A lysine on one of the target's helices stood out at this site, with the binder's CDR3 loop gathered around it. The target was a DUF333 domain-containing protein from Myxococcota, possibly a single domain of it, and the binder was a nanobody of 121 residues. All structures and binding outcomes here were predicted by computer, and none was measured.

Target sequence: MIRWNTLSVAVLIVAGSLLACKKSPKGGEARPAVGSCDMRSGAASGGSSICIDFHKEPNAKVREICSPSSGYILSTTPCNRAGSLGGCASENLTNWYYPSTRHSKPDDVEKECGSGKDLVRP

Starting nanobody: QVQLVESGGGLVQAGGSLRLSCAASGRTFFLKYMGWFRQAPGKEREFVAVVRFFKGTTDYAHSVKGRFTISRDNAKNTVYLQMNSLKPEDTAVYYCAVERYNFDGPDERYWGQGTQVTVSS

Numbering runs sequentially along each chain and follows no antibody scheme. At the start, CDR3 met that lysine, Lys61, through backbone hydrogen bonds and a salt bridge, while CDR1 reached the target's Arg102 and Glu112. Phenylalanines from both loops rested on a nonpolar patch around the target's Met39, Ile50, Ile52 and Ile65. Each candidate carried replacements in the parent sequence, the best binder up to that point.

With the starting design as the baseline, phenylalanine 30 to leucine raised predicted affinity. In CDR1, the ring had contacted the target's Met39, Ile50 and Ile52, and leucine kept only Met39. The binder's Phe103 gained the target's Phe54, while its Asp104 lost a hydrogen bond to Ser90 and met Asn92. The smaller side chain may have let CDR3 settle differently. Leu30 was carried forward.

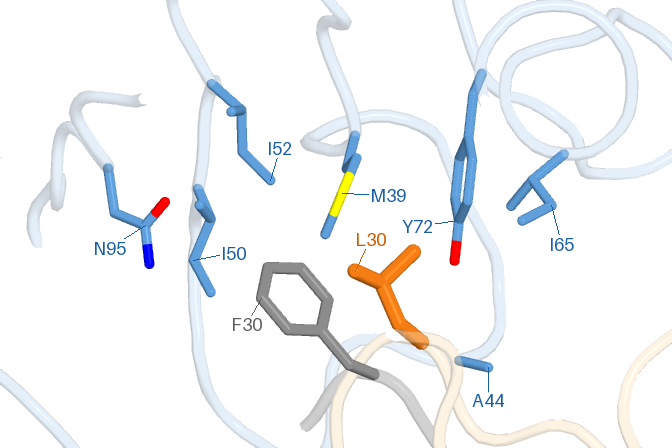
Phenylalanine 30 to leucine near Met39, Ile50 and Ile52, with the old side chain gray, the new one orange and target residues blue. In every panel, a dashed line is a polar contact in that particular model; a bond that most other predictions lack is treated as absent in the text.

With glycine 105 to glutamate in place, modelled binding fell. This CDR3 glycine had made a backbone hydrogen bond to the target's Lys61. An acid might seem suited to a nearby lysine, but the candidate could not be placed reliably, leaving the cause uncertain.

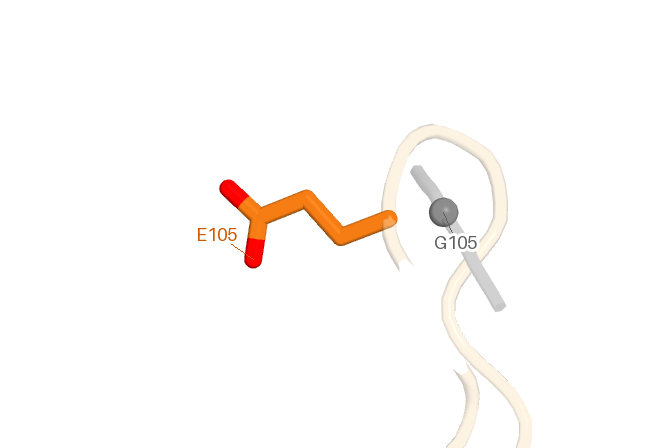
Glycine 105 to glutamate, with no target residue close enough to draw.

In this binder, glycine 105 to tyrosine, proline 106 to asparagine and aspartate 107 to glutamate together sharply reduced predicted binding. All lay by the target's Lys61: the glycine had hydrogen-bonded to it, the proline had grazed it and the aspartate had formed a salt bridge. No dependable arrangement emerged, and no single replacement could be blamed.

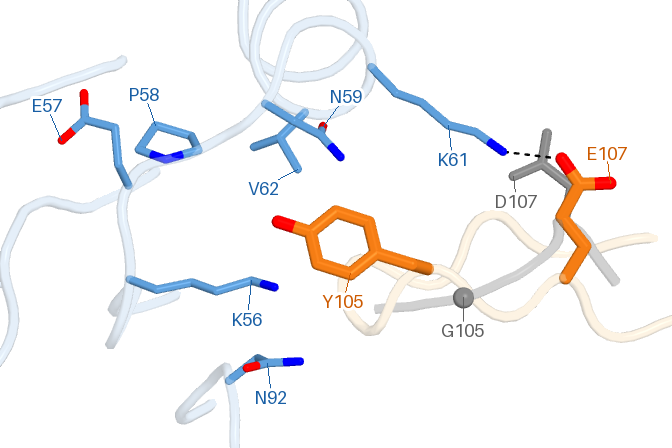
Glycine 105 to tyrosine and aspartate 107 to glutamate near the target's Asn59, Lys61 and Val62.

The tyrosine 101 to lysine candidate was predicted to bind about as well as the parent sequence. Both side chains lay against the target's Ile65, so lysine's hydrocarbon stem could apparently stand in for the ring. Elsewhere, the binder's Phe103 gained Cys66 and its Phe53 lost Ala44. Tyr101 stayed.

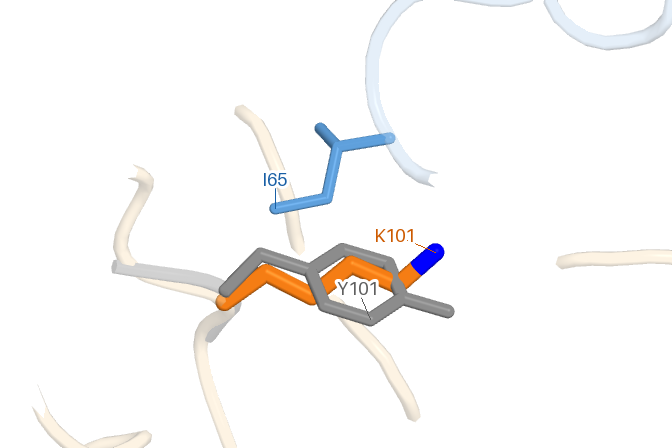
Tyrosine 101 to lysine beside the target's Ile65.

Computed binding by the glycine 26 to glutamate candidate trailed that of the parent sequence. The CDR1 glycine's backbone had hydrogen-bonded to the target's Arg102. Despite the complementary charge, the model found no trustworthy placement, perhaps because the loop needed glycine's flexibility.

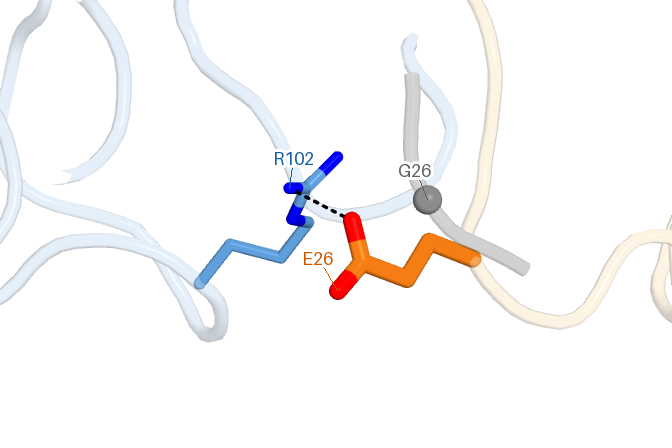
Glycine 26 to glutamate beside the target's Arg102.

Against the parent sequence, leucine 30 to serine greatly lowered predicted affinity. The leucine had leaned on the target's Met39, whereas the serine candidate's position was unresolved. A small polar group was probably poor cover for this greasy surface.

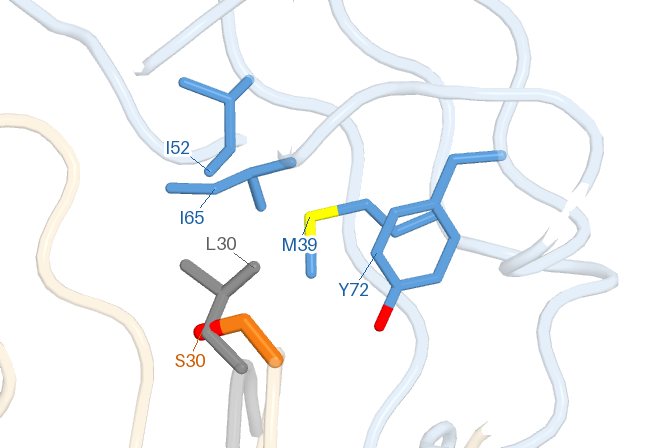
Leucine 30 to serine near the target's Met39, Ile52, Ile65 and Tyr72.

With phenylalanine 29 to tryptophan in place, modelled binding rose markedly. The CDR1 phenylalanine had touched the target's Met39 and Ile50; tryptophan kept these and extended to Ser48 and Tyr97. Its broader ring likely filled the surface better, even though the binder's Arg27 came near the like-charged Arg102. Trp29 joined the parent sequence.

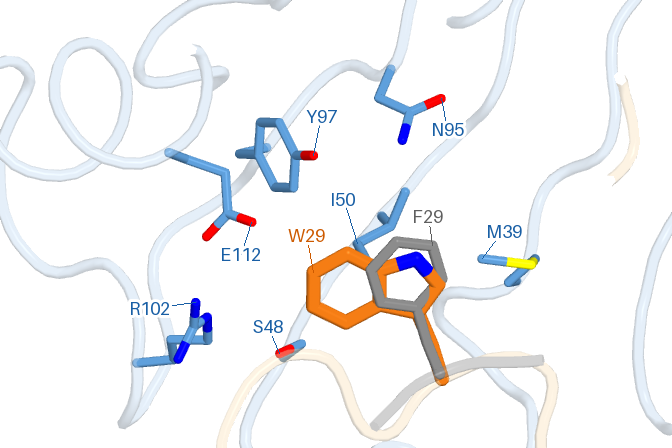
Phenylalanine 29 to tryptophan among the target's Met39, Ser48, Ile50 and Tyr97.

Together, phenylalanine 53 to proline, phenylalanine 54 to leucine and phenylalanine 103 to methionine boosted predicted binding. In CDR2, proline only brushed the target's Ala44, where the ring had rested, and leucine retained Ser70 and Tyr72. In CDR3, methionine kept the target's Cys37, Ile52, Val62 and Ile65 but lost its Phe54. The binder's Trp29 also left Met39. These contacts did not explain the gain or single out its source. All three replacements were kept.

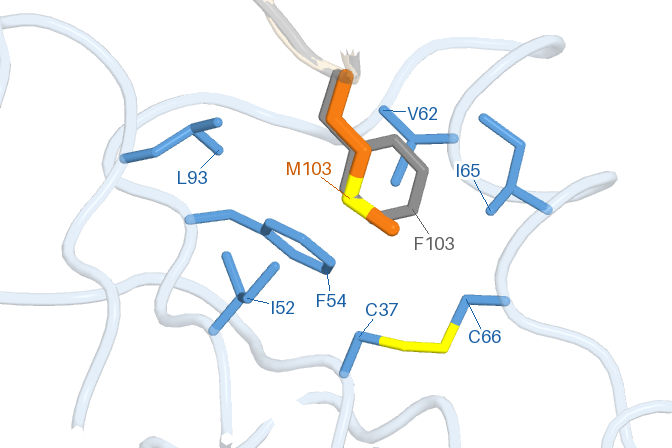
Phenylalanine 103 to methionine among the target's Cys37, Ile52, Phe54, Val62 and Ile65.

The aspartate 104 to proline candidate was expected to bind far less avidly than the parent sequence. Aspartate had hydrogen-bonded to the target's Asn92 and lain against Leu93; proline merely touched Asn92. The neighbouring Met103 lost the target's Cys37 and Ile52, suggesting that the rigid ring distorted CDR3. New contacts from the binder's Trp29 to Met39 and Leu54 to Ala44 did not compensate.

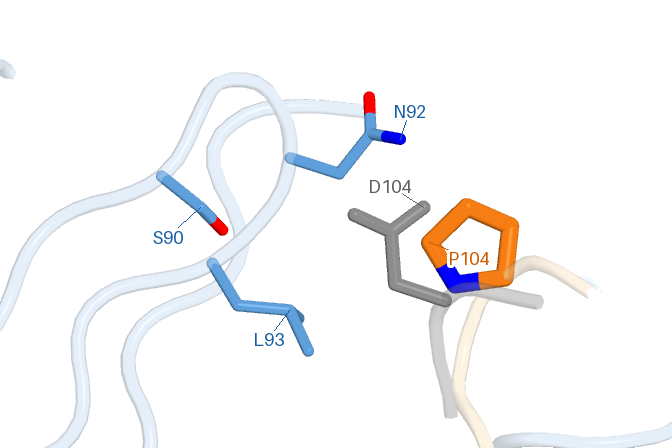
Aspartate 104 to proline near the target's Ser90, Asn92 and Leu93.

Predicted binding by the glycine 26 to serine candidate fell far short of the parent sequence's. The backbone hydrogen bond to the target's Arg102 dwindled to a glancing contact. Along CDR1, Arg27 moved away from Arg102, Thr28 lost its hydrogen bond to the target's Gly46 backbone, and Trp29 lost Ser48. Taken with the glutamate result, this suggested a loop shape that depended on glycine.

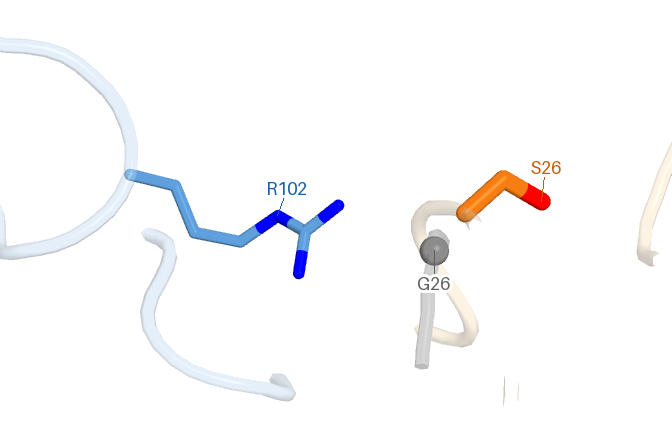
Glycine 26 to serine beside the target's Arg102.

Relative to the parent sequence, tryptophan 29 to phenylalanine, methionine 103 to phenylalanine and arginine 109 to glutamate steeply lowered computed affinity. Position 29 gave up the target's Ser48, Tyr97 and Glu112, keeping Ile50 and regaining Met39. Position 103 traded Cys37 for the target's Phe54 and Leu93, and neither residue at 109 made a lasting contact. The binder's Thr28 also lost Gly46, and its Leu30 lost Tyr72. Removing tryptophan plausibly contributed, given its earlier effect alone, but the shares could not be separated.

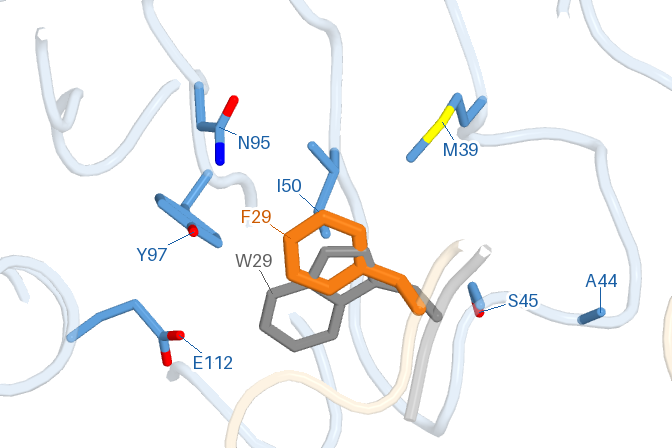
Tryptophan 29 to phenylalanine near the target's Met39, Ile50, Tyr97 and Glu112.

With leucine 30 to phenylalanine in place, modelled binding dropped heavily. The ring kept leucine's contacts with the target's Met39 and Tyr72 and added Ile52 and Ile65, so touching more did not help. It may have crowded a surface that Met103 already occupied. Leucine had now been favored over both a larger residue and a smaller polar one.

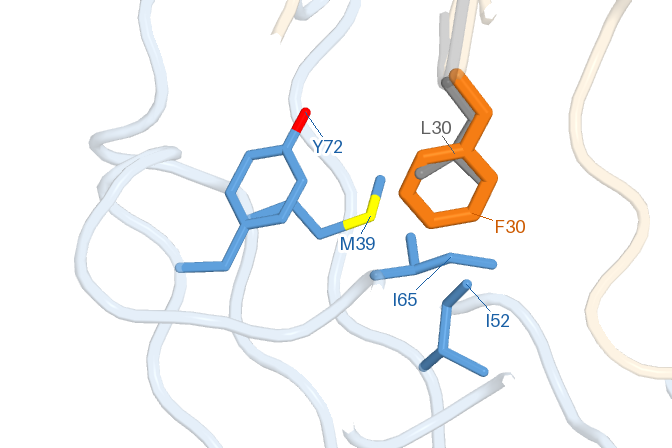
Leucine 30 to phenylalanine near the target's Met39, Ile52, Ile65 and Tyr72.

In combination, proline 53 to isoleucine, leucine 54 to methionine and tyrosine 101 to lysine reduced predicted binding. Isoleucine lost proline's faint contact with the target's Ala44, methionine held Ser70 but lost Tyr72, and lysine stayed on Ile65. The lysine had been neutral in an earlier background, which pointed tentatively to the CDR2 pair.

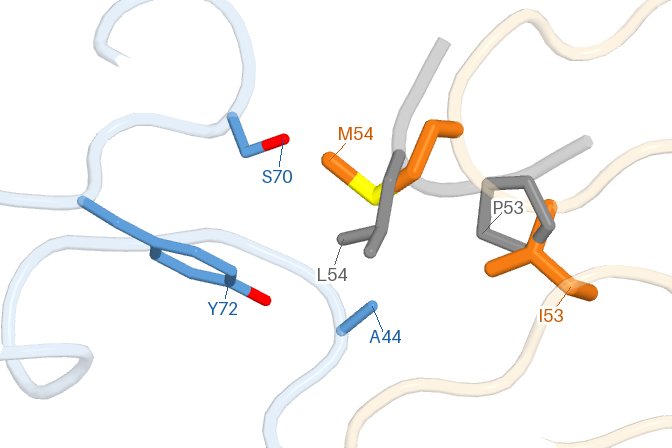
Leucine 54 to methionine and proline 53 to isoleucine near the target's Ala44, Ser70 and Tyr72.

The asparagine 102 to aspartate candidate was predicted to bind much like the parent sequence. Both residues hydrogen-bonded to the target's Lys61 through their backbone, which probably explained why the added charge mattered little. The binder kept Asn102.

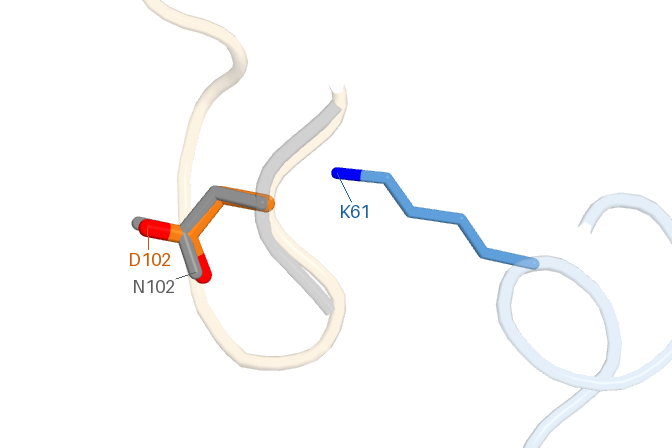
Asparagine 102 to aspartate beside the target's Lys61.

Modelled binding by the glycine 105 to lysine candidate lagged behind that of the parent sequence. The backbone hydrogen bond to the target's Lys61 survived, but the binder's Asp104 lost its bond to Asn92. Since either charge had fared worse here, the likelier problem was having a side chain at all.

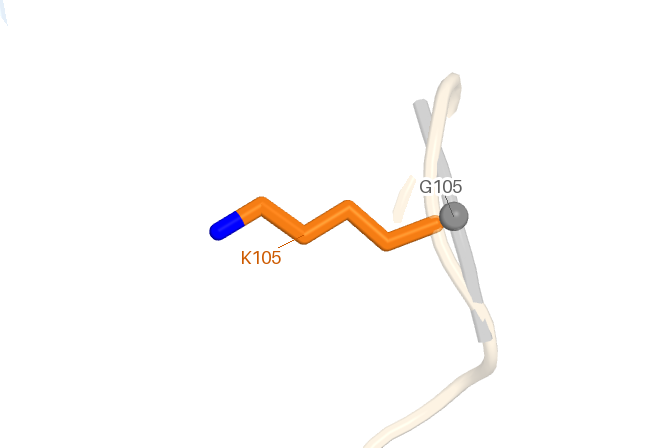
Glycine 105 to lysine, with no target residue within drawing range.

With the parent sequence as the baseline, arginine 27 to glycine severely lowered predicted affinity. The CDR1 arginine had formed a salt bridge with the target's Glu112 and hydrogen-bonded to its backbone, while glycine only skimmed Glu112 and Arg102. Those bonds evidently outweighed any repulsion between the arginines.

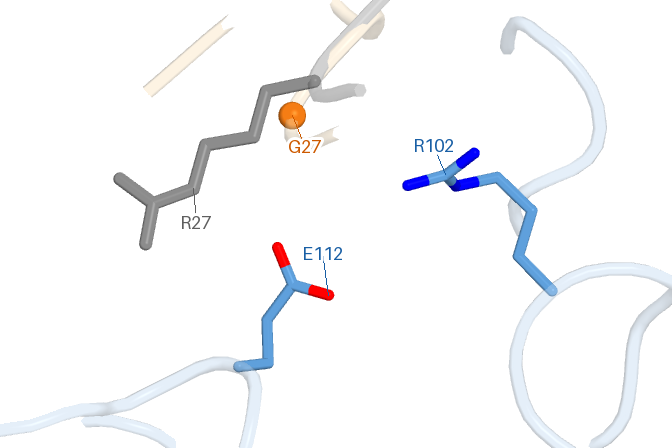
Arginine 27 to glycine near the target's Arg102 and Glu112.

With threonine 28 to glutamate, tyrosine 101 to tryptophan and aspartate 107 to glutamate in place, computed binding fell sharply. The original residues had respectively hydrogen-bonded to the target's Gly46 backbone, rested on Ile65 and paired with Lys61. The model gave no credible complex, so the cause remained open. Both candidates containing Glu107 had fared much worse, but neither tested it alone.

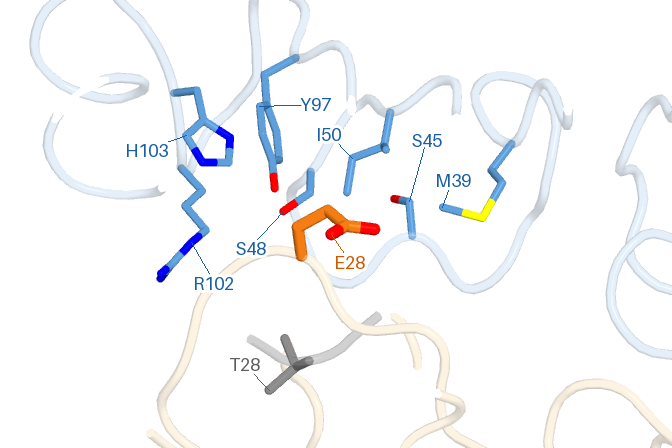
Threonine 28 to glutamate, laid onto the earlier design's pose, near the target's Ser45, Ser48 and Arg102.

The best design overall carried Trp29, Leu30, Pro53, Leu54 and Met103. It was predicted to bind far better than the starting nanobody, with a confidently modelled interface.

Final nanobody: QVQLVESGGGLVQAGGSLRLSCAASGRTWLLKYMGWFRQAPGKEREFVAVVRPLKGTTDYAHSVKGRFTISRDNAKNTVYLQMNSLKPEDTAVYYCAVERYNMDGPDERYWGQGTQVTVSS

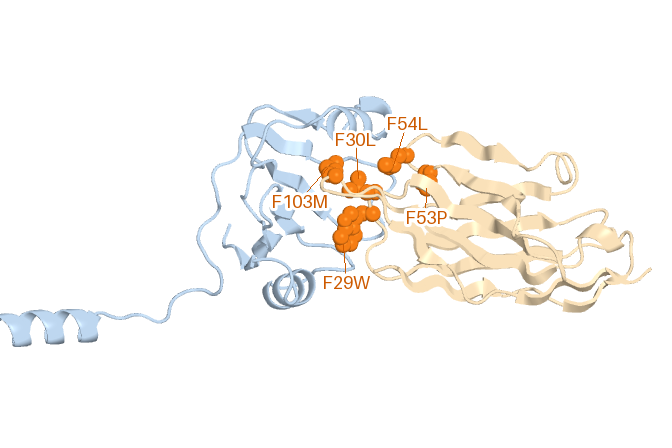
The final complex, with the target pale blue, the binder pale orange and side chains that differ from the start as orange spheres.

The predictions favored a fitted nonpolar center: a broad tryptophan at binder position 29 against the target's Ile50 and Tyr97, and a medium-sized leucine at 30 against Met39 and Tyr72. Met103, on the target's Cys37, Ile52, Val62 and Ile65, was supported only as a set with Pro53 and Leu54. Around that center, they favored the binder's Arg27 for Glu112, Asp104 for Asn92, and glycines at 26 and 105 for backbone bonds to Arg102 and Lys61. Thr28 and Asp107 made polar contacts but were never varied alone, while positions 101 and 102 accepted lysine and aspartate, respectively. The predictions argued against side chains at either glycine, serine or phenylalanine at 30, proline at 104, and removing the arginine at 27.